# Nanobody substitutions at the surface of a KTSC domain

The target was a KTSC domain-containing protein from Methanomicrobiales.

Target sequence: MHVKEIINGHIYDTRTSILIGEREERGSFMYKTGNGEFFIYHASPLANRHPSWINPISKSVAIRRHFRYSHNQMAFEQAFCE

Starting nanobody, numbered sequentially rather than by an antibody scheme: QVQLAETGGGLVQPGGARTLSCAASESIFKNYDMGWYRQAPGKPRELVAEIDIFGRTYYGDSLKGRFTISRDNAANTVNLQMNNLAPEDTALYYCNADLDTRYQVSDYWGQGTQVTVSS

Predicted starting complex, target first:
Amino acid sequence: MHVKEIINGHIYDTRTSILIGEREERGSFMYKTGNGEFFIYHASPLANRHPSWINPISKSVAIRRHFRYSHNQMAFEQAFCE
Amino acid sequence: QVQLAETGGGLVQPGGARTLSCAASESIFKNYDMGWYRQAPGKPRELVAEIDIFGRTYYGDSLKGRFTISRDNAANTVNLQMNNLAPEDTALYYCNADLDTRYQVSDYWGQGTQVTVSS
């Protein structure tokens, strides 16, 4: 599945980004870009109220929410240590 | 001010059942996915159940089949029916309201209610 968005001059592309984890059966995925930026991709039925979309998030938000994205999850140290 | 209020915890015997309830304000209840998480001492917090604003339910892998989440729209509560409880279900159970959309990420947590399953 490929989604690419440019938001405020930053590229968020699911094909070139690393999957950090997903919320099981919800179609919600956390990614880390090659530049070390984080975003949530929403493809769930909930997104029908809001189109399937990318939500850029800060590293601190990504860390705080990491536990929710527990399916196919990258370990904390691998995801957030540089 | 408390945004989410859990009730229904306590001591229960193995094989028993218990219903947890979480009251929320109308605005939270209408707009947020509601759910239950639990945390036992020395273990990470884990998903128990979640119900979205469309009524779809989601359950943690280790809890399938024994627990049921539901909404009571008249009372603005979300309820967790727990059946066939075992000592491994002993934990602090937290109500959670979660908003995770393209526009914002926000959540609320209750203070937690203890469920203890004794042998």
């Amino acid at each position: 599945m490929h989604v690419k968005e440019i938001i405020n001059g930053h590229i968020y592309d699911t094909r070139t980004s690393i999957l950090i984890g997903e919320r099981e059966e919800r179609g919600s995925f956390m990614y880390k870009t090659g530049n070390g930026e984080f975003f949530i991709y929403h493809a769930s039925p909930l997104a029908n109220r809001h189109p399937s979309w990318i939500n850029p998030i800060s590293k601190s938000v990504a860390i705080r929410r990491h536990f929710r994205y527990s399916h196919n999850q990258m370990a904390f140290e691998q995801a957030f240590c540089e | 001010q408390v945004q989410l209020a859990e009730t229904g915890g306590g001591l229960v015997q193995p094989g028993g059942a218990r219903t947890l309830s979480c009251a929320a304000s109308e605005s939270i209840f209408k707009n947020y996915d509601m759910g239950w998480y639990r945390q036992a001492p020395g273990k990470p917090r884990e998903l128990v159940a979640e119900i979205d604003i469309f009524g779809r339910t989601y359950y943690g892998d280790s809890l399938k089949g024994r627990f049921t989440i539901s909404r009571d729209n008249a009372a603005n509560t979300v309820n967790l029916q727990m059946n066939n409880l075992a000592p491994e279900d002993t934990a602090l159970y937290y109500c959670n309201a979660d908003l995770d959309t393209r526009y914002q990420v926000s959540d609320y947590w209750g203070q937690g209610t203890q469920v203890t399953v004794s042998s």

Every structure and binding outcome described here was predicted by computation, and none was measured.

## The CDR loops and the target's arginines

With the starting nanobody as the baseline, the first mutant combined Glu50Gln and Phe54Ile in CDR2. Glu50 had formed salt bridges with the target's Arg23 and Arg26, while Phe54 lay against its Arg49. The pair was predicted to diminish binding and was dropped. No reliable pose emerged. Glutamine has the shape of glutamate without the charge, so lost salt bridges were a plausible cause, though the smaller side chain at 54 may have contributed.

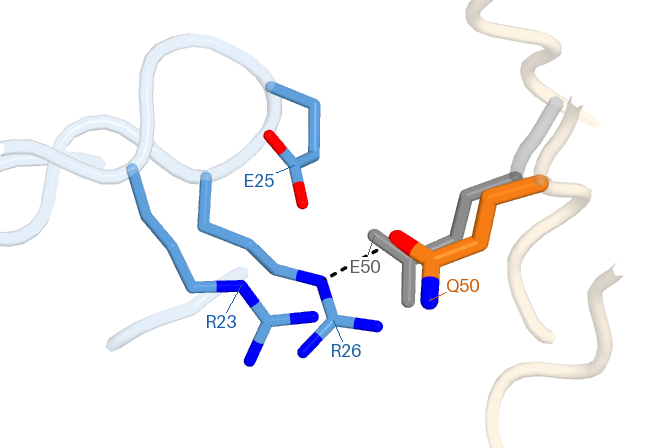
Glu50Gln is shown near the target's Arg23, Glu25 and Arg26, with the old side chain gray, the new one orange and target residues blue. In every panel, a dashed line is a polar contact in that particular model; the description keeps to bonds found in a majority of the models.

Next came Asp33Ile in CDR1 with Asp98Tyr in CDR3. Asp33 had no persistent partner, but Asp98 paired with the target's Arg23, Arg65 and Arg68, also packing against the last. Predicted binding diminished, and the baseline stood. The mutant could not be placed with confidence, perhaps because a bulky, neutral tyrosine cannot balance clustered positive charges as a carboxylate can.

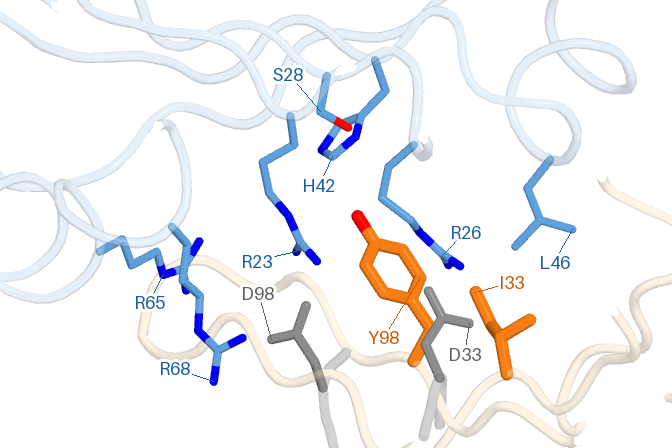
Asp98Tyr and Asp33Ile appear with target residues including Arg23, Arg26, Arg65 and Arg68.

Tyr103Asp replaced a CDR3 residue that had no lasting contact with the target. Binding was predicted to stay about the same, and the substitution was not kept. The aspartate found no partner either, although the nanobody's Asp33 gained a salt bridge to the target's Arg26. Extra negative charge at this position apparently offered little.

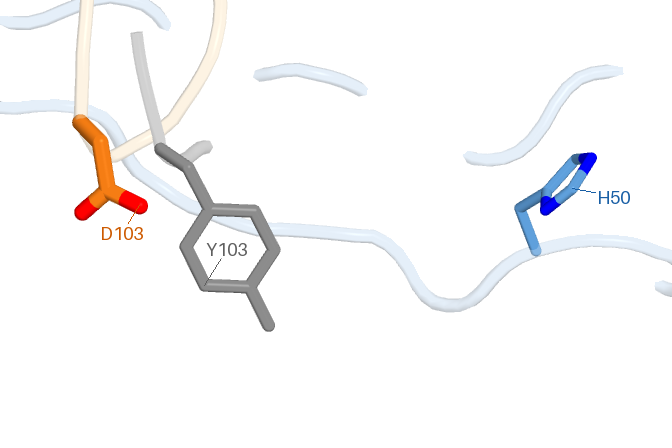
Tyr103Asp is shown beside the target's His50.

Ile53Leu and Arg56His were then made together in CDR2, where Ile53 had rested on the target's Arg49 and Arg56 had engaged nothing consistently. This too left predicted binding essentially unchanged, and neither was retained. Neither new side chain held a contact, suggesting that the packing of Ile53 was dispensable.

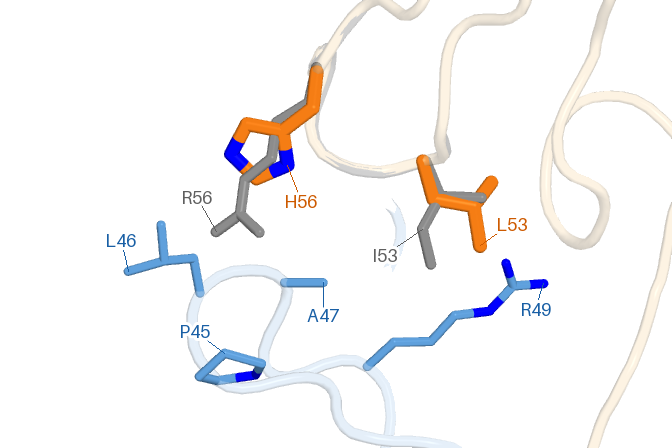
Arg56His and Ile53Leu are shown near the target's Pro45, Leu46, Ala47 and Arg49.

Asp98Ser with Asp100Gln removed two acids from CDR3. Asp98 had bridged the target's Arg23, Arg65 and Arg68. Asp100 had formed a salt bridge with the target's Arg65 and hydrogen bonds with its His42 and Tyr69, packing on the histidine as well. The mutant was predicted to diminish binding and was set aside. It gave no dependable pose. Serine and glutamine can still make hydrogen bonds, so the missing charge was the likelier problem, although the two substitutions could not be separated.

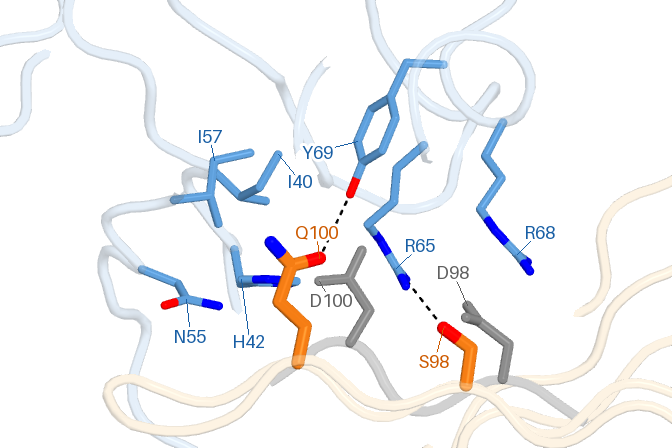
Asp100Gln and Asp98Ser appear among target residues including His42, Arg65, Arg68 and Tyr69.

## The rim of the interface and the middle of CDR3

Asn31Asp in CDR1 was paired with Arg56Trp. Asn31 had only grazed the target's Arg49, and Arg56 had no regular partner. The prediction showed no real change in binding, so the baseline remained. Neither replacement settled against the target, and the salt bridge from the nanobody's Asp33 to the target's Arg26 reappeared without evident benefit. Position 56 seemed to tolerate very different side chains.

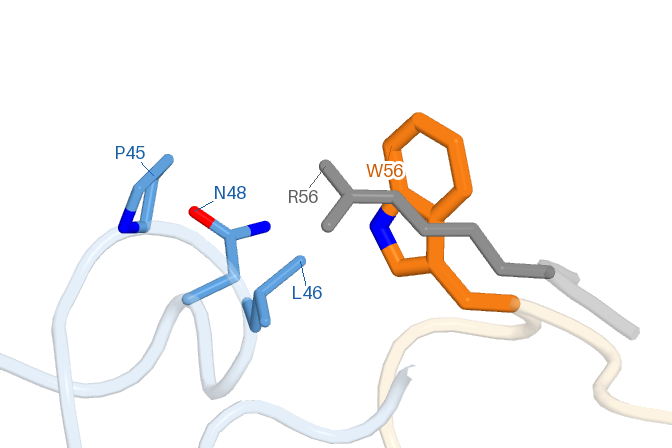
Arg56Trp is shown near the target's Pro45, Leu46 and Asn48.

The next mutant carried Thr57Leu in CDR2 and Thr101Asn in CDR3. Thr57 had made no sustained contact, while Thr101 shared a backbone hydrogen bond with the target's Asn55. Together they were predicted to boost binding, and this became the baseline. Asn101 kept the backbone bond, Leu57 gained no partner, and the nanobody's Asp100 lost its hydrogen bond to the target's His42. These contacts did not explain the gain.

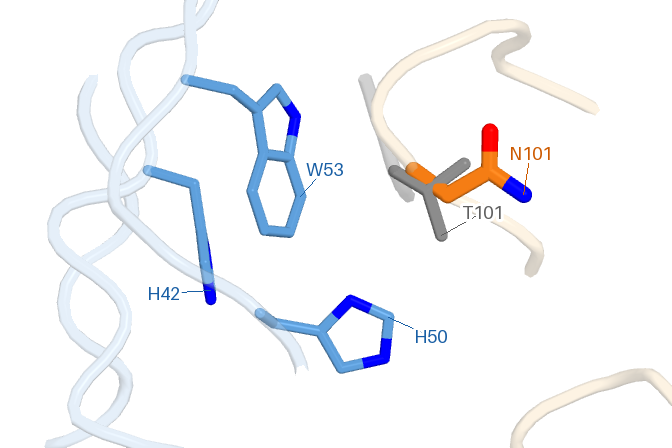
Thr101Asn appears with the target's His42, His50 and Trp53.

Onto that background went Arg56Met and Val105Ile. Arg56 still lacked a partner, whereas Val105, in CDR3, packed against Val61 and Arg65 on a target helix. A boost in binding was again predicted, and both were carried forward. Met56 made no stable contact, and Ile105 kept the valine's partners. Its extra methylene may have fitted better against the target's valine and the aliphatic stem of the arginine. Removing a positive charge near a basic surface could also have helped, though the earlier mutants lacking Arg56 had shown no gain.

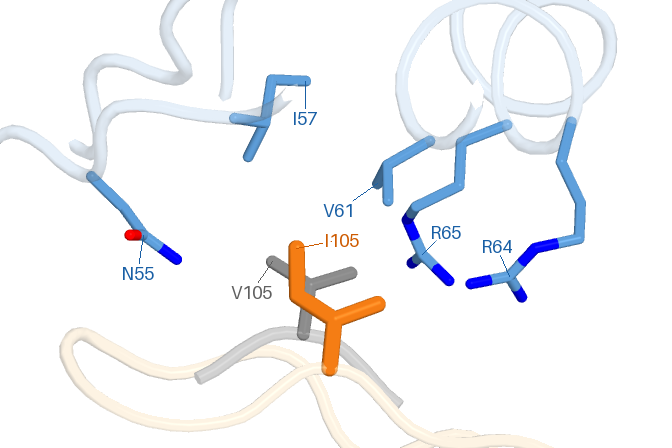
Val105Ile is shown with target residues including Ile57, Val61, Arg64 and Arg65.

## The target's Arg23–Arg26 loop and Trp53 strand

Glu50Leu, made alone, replaced the glutamate that bridged the target's Arg23 and Arg26. It was predicted to diminish binding sharply and was discarded. The leucine merely brushed the target's Arg23 and Glu25, and the surrounding contacts shifted. The nanobody's Tyr58 moved from the target's Arg26 to its Glu25, which framework Leu47 now also touched, while Asp33 picked up Arg26. In CDR3, Asp100 lost its packing on the target's Arg65 and its hydrogen bond to Tyr69. Glu50 thus seemed to hold the wider interface in register, consistent with the earlier glutamine mutant.

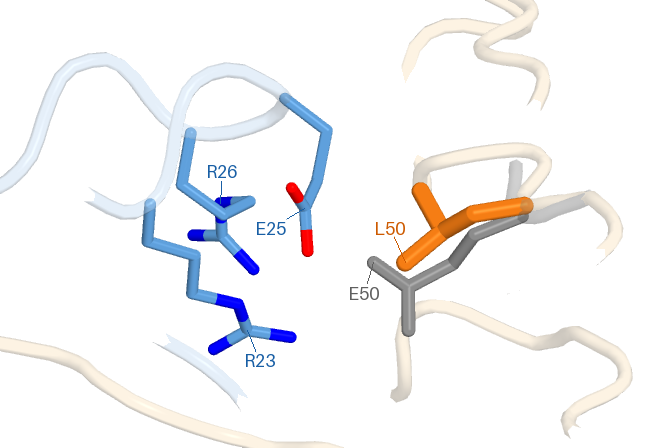
Glu50Leu is shown beside the target's Arg23, Glu25 and Arg26.

Phe54Asn was combined with Arg102Ser. In this baseline Phe54 no longer had a consistent contact, while Arg102, in CDR3, lay on the target's Trp53 and formed a salt bridge with its Glu5. The pair was predicted to diminish binding and was not adopted. Asn54 found no partner, and Ser102 still touched the tryptophan but lost the salt bridge. That loss, or the smaller surface serine offers an aromatic ring, may have been responsible, though an effect from position 54 could not be excluded.

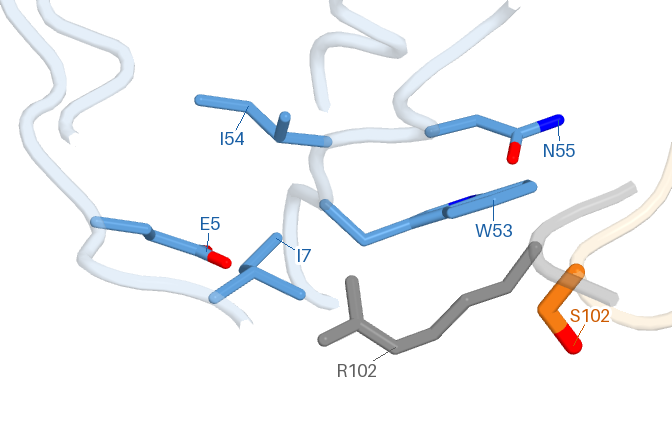
Arg102Ser appears with target residues including Glu5, Trp53 and Asn55.

## CDR3 along the target's helical face

Asn96Trp and Arg102Ile both fell in CDR3. Asn96 had hydrogen-bonded to the target's Arg68, and Arg102 had engaged its Glu5 and Trp53. Predicted binding was greatly diminished, and the mutant was rejected. With no trustworthy pose, the cause was uncertain: tryptophan may have crowded a compact polar site, and isoleucine could not have supplied arginine's charge.

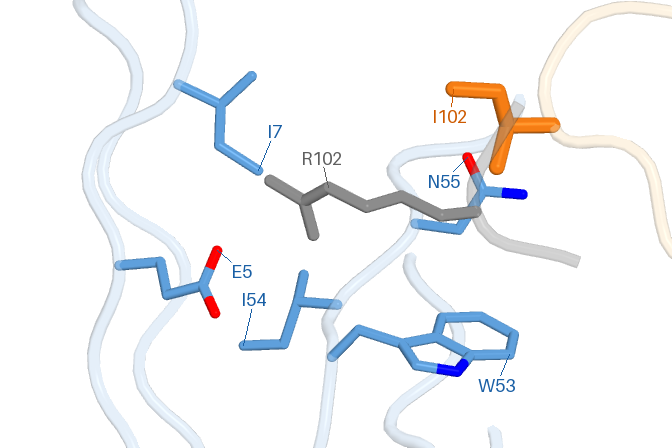
Arg102Ile, overlaid on the baseline's pose, is shown near target residues including Glu5, Ile7 and Trp53.

The single substitution Asp107Asn altered a CDR3 residue that formed salt bridges with the target's Arg64 and Arg68 in this baseline. The prediction was for severely diminished binding, so the aspartate stayed. No convincing pose was found. Because asparagine is almost identical in size and nothing else had changed, this strongly suggested a need for negative charge at 107.

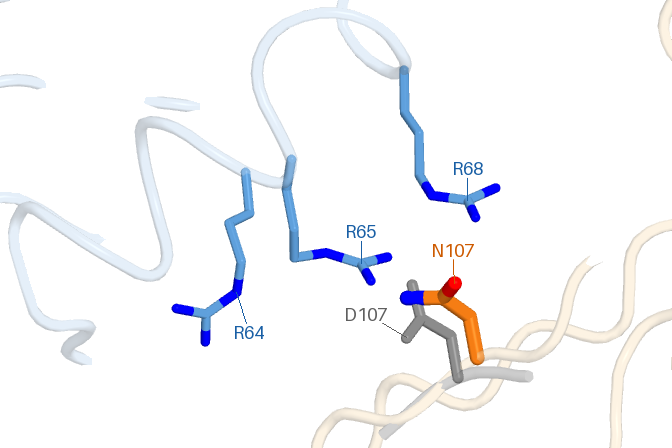
Asp107Asn is shown with the target's Arg64, Arg65 and Arg68.

Arg102Ile returned alongside Asp98Pro, replacing the nanobody's partner for the target's Glu5 and Trp53 as well as the acid amid its Arg23, Arg65 and Arg68. This combination was predicted to diminish binding markedly and was abandoned. Its placement was unresolved. Proline removes the charge and constrains the backbone, either of which could have disrupted CDR3, but Ile102 had now appeared in two poorly scoring mutants and was also suspect.

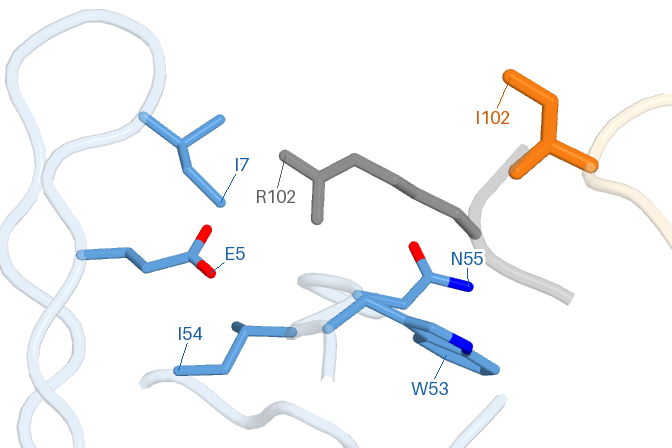
Arg102Ile is superimposed on the baseline's pose beside target residues including Glu5, Trp53 and Ile54.

Tyr58Ile and Ile105Phe changed two packing residues. Tyr58, in CDR2, had lain against the target's Arg26, and Ile105 against its Val61 and Arg65. Binding was predicted to diminish steeply, and neither was kept. The model offered no secure pose. Isoleucine lacks the flat ring that suits an arginine's guanidinium group, and phenylalanine may have been too large for a site that accepted valine and isoleucine. Either could have caused the decline.

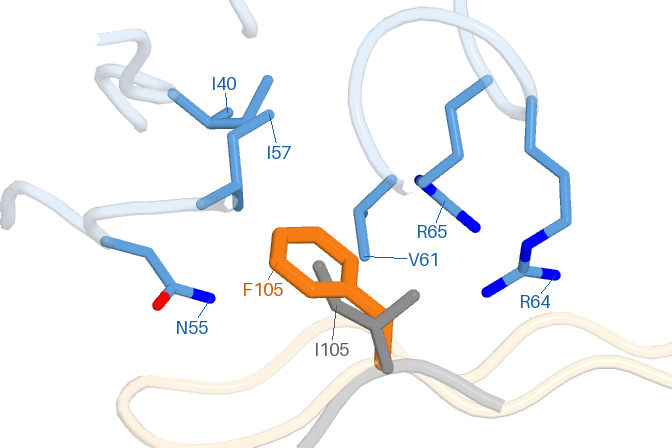
Ile105Phe appears among target residues including Ile40, Ile57, Val61 and Arg65.

Glu50Pro with Asp98Asn replaced both acids that paired with the target's Arg23, the first also serving its Arg26 and the second its Arg65 and Arg68. A large loss of binding was predicted, leaving the baseline in place. Again the complex was poorly defined. Losing both charges was a likely explanation, but since Glu50Leu alone had been so costly, this mutant said little about Asn98 itself.

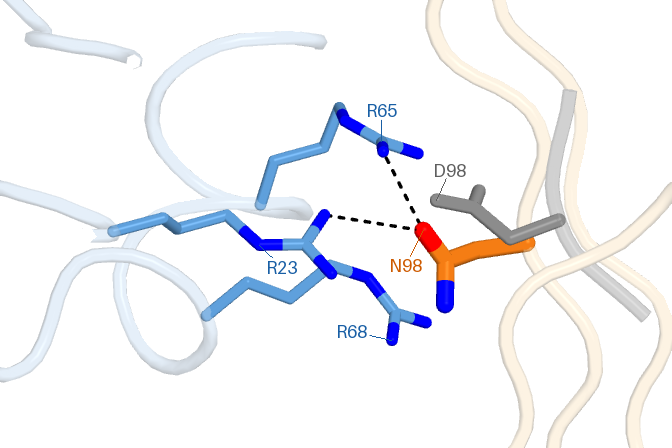
Asp98Asn is shown with the target's Arg23, Arg65 and Arg68.

Asp100Glu lengthened an acid that packed and formed a salt bridge with the target's Arg65 and hydrogen-bonded to its Tyr69. The substitution was predicted to boost binding and was adopted. Glu100 preserved those interactions, added a salt bridge to the target's Arg23 and packed against its Ile40. The extra methylene probably let the same charge reach farther into the arginine cluster while covering some hydrophobic surface.

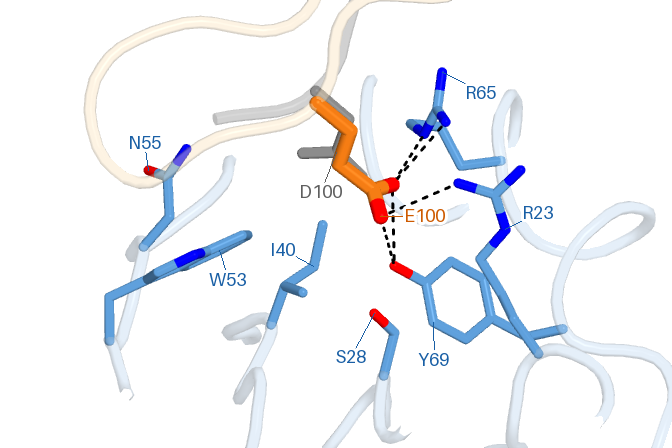
Asp100Glu appears with target residues including Arg23, Ile40, Arg65 and Tyr69.

## What the target asks of a binder

That mutant was the best design overall, carrying Arg56Met, Thr57Leu, Asp100Glu, Thr101Asn and Val105Ile. It was predicted to bind far better than the starting nanobody, although its modelled interface was only moderately confident.

Final nanobody: QVQLAETGGGLVQPGGARTLSCAASESIFKNYDMGWYRQAPGKPRELVAEIDIFGMLYYGDSLKGRFTISRDNAANTVNLQMNNLAPEDTALYYCNADLENRYQISDYWGQGTQVTVSS

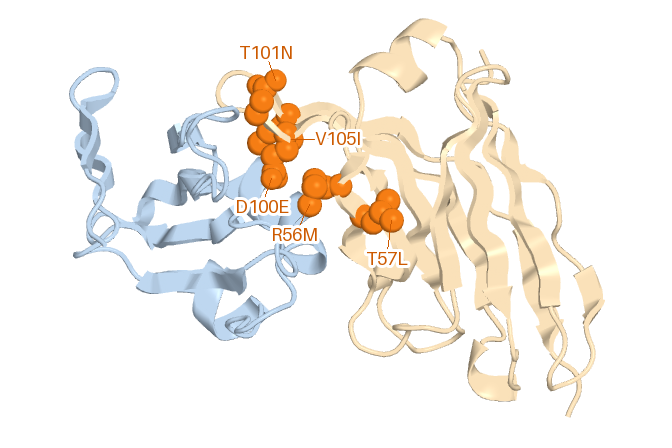
The final complex is shown with the target pale blue, the nanobody pale orange and the side chains that differ from the start as orange spheres.

Above all, the predictions favored carboxylates facing the target's arginines: the nanobody's Glu50 against Arg23 and Arg26, Asp98 against Arg23, Arg65 and Arg68, Glu100 against Arg23 and Arg65, and Asp107 against Arg68. Single substitutions supported the acids at 50 and 107 and the longer reach at 100. The case for Asp98 rested on double mutants, all predicted to bind worse.

Around these charges, the favored nanobody had a branched aliphatic residue at 105 on the target's Val61 and Arg65, Tyr58 on its Arg26, Arg102 on its Trp53 and a backbone hydrogen bond from 101 to its Asn55. Asn96 and framework Tyr37 hydrogen-bonded to the target's Arg68, while Tyr37 and Trp109, neither of them varied, packed on its Phe67.

Nanobody positions 31, 53, 56 and 103 appeared permissive. The predictions argued against neutralizing the interface acids, even with amides of similar shape, and more tentatively against large aromatics at 96 or 105 and against replacing Tyr58 or Arg102.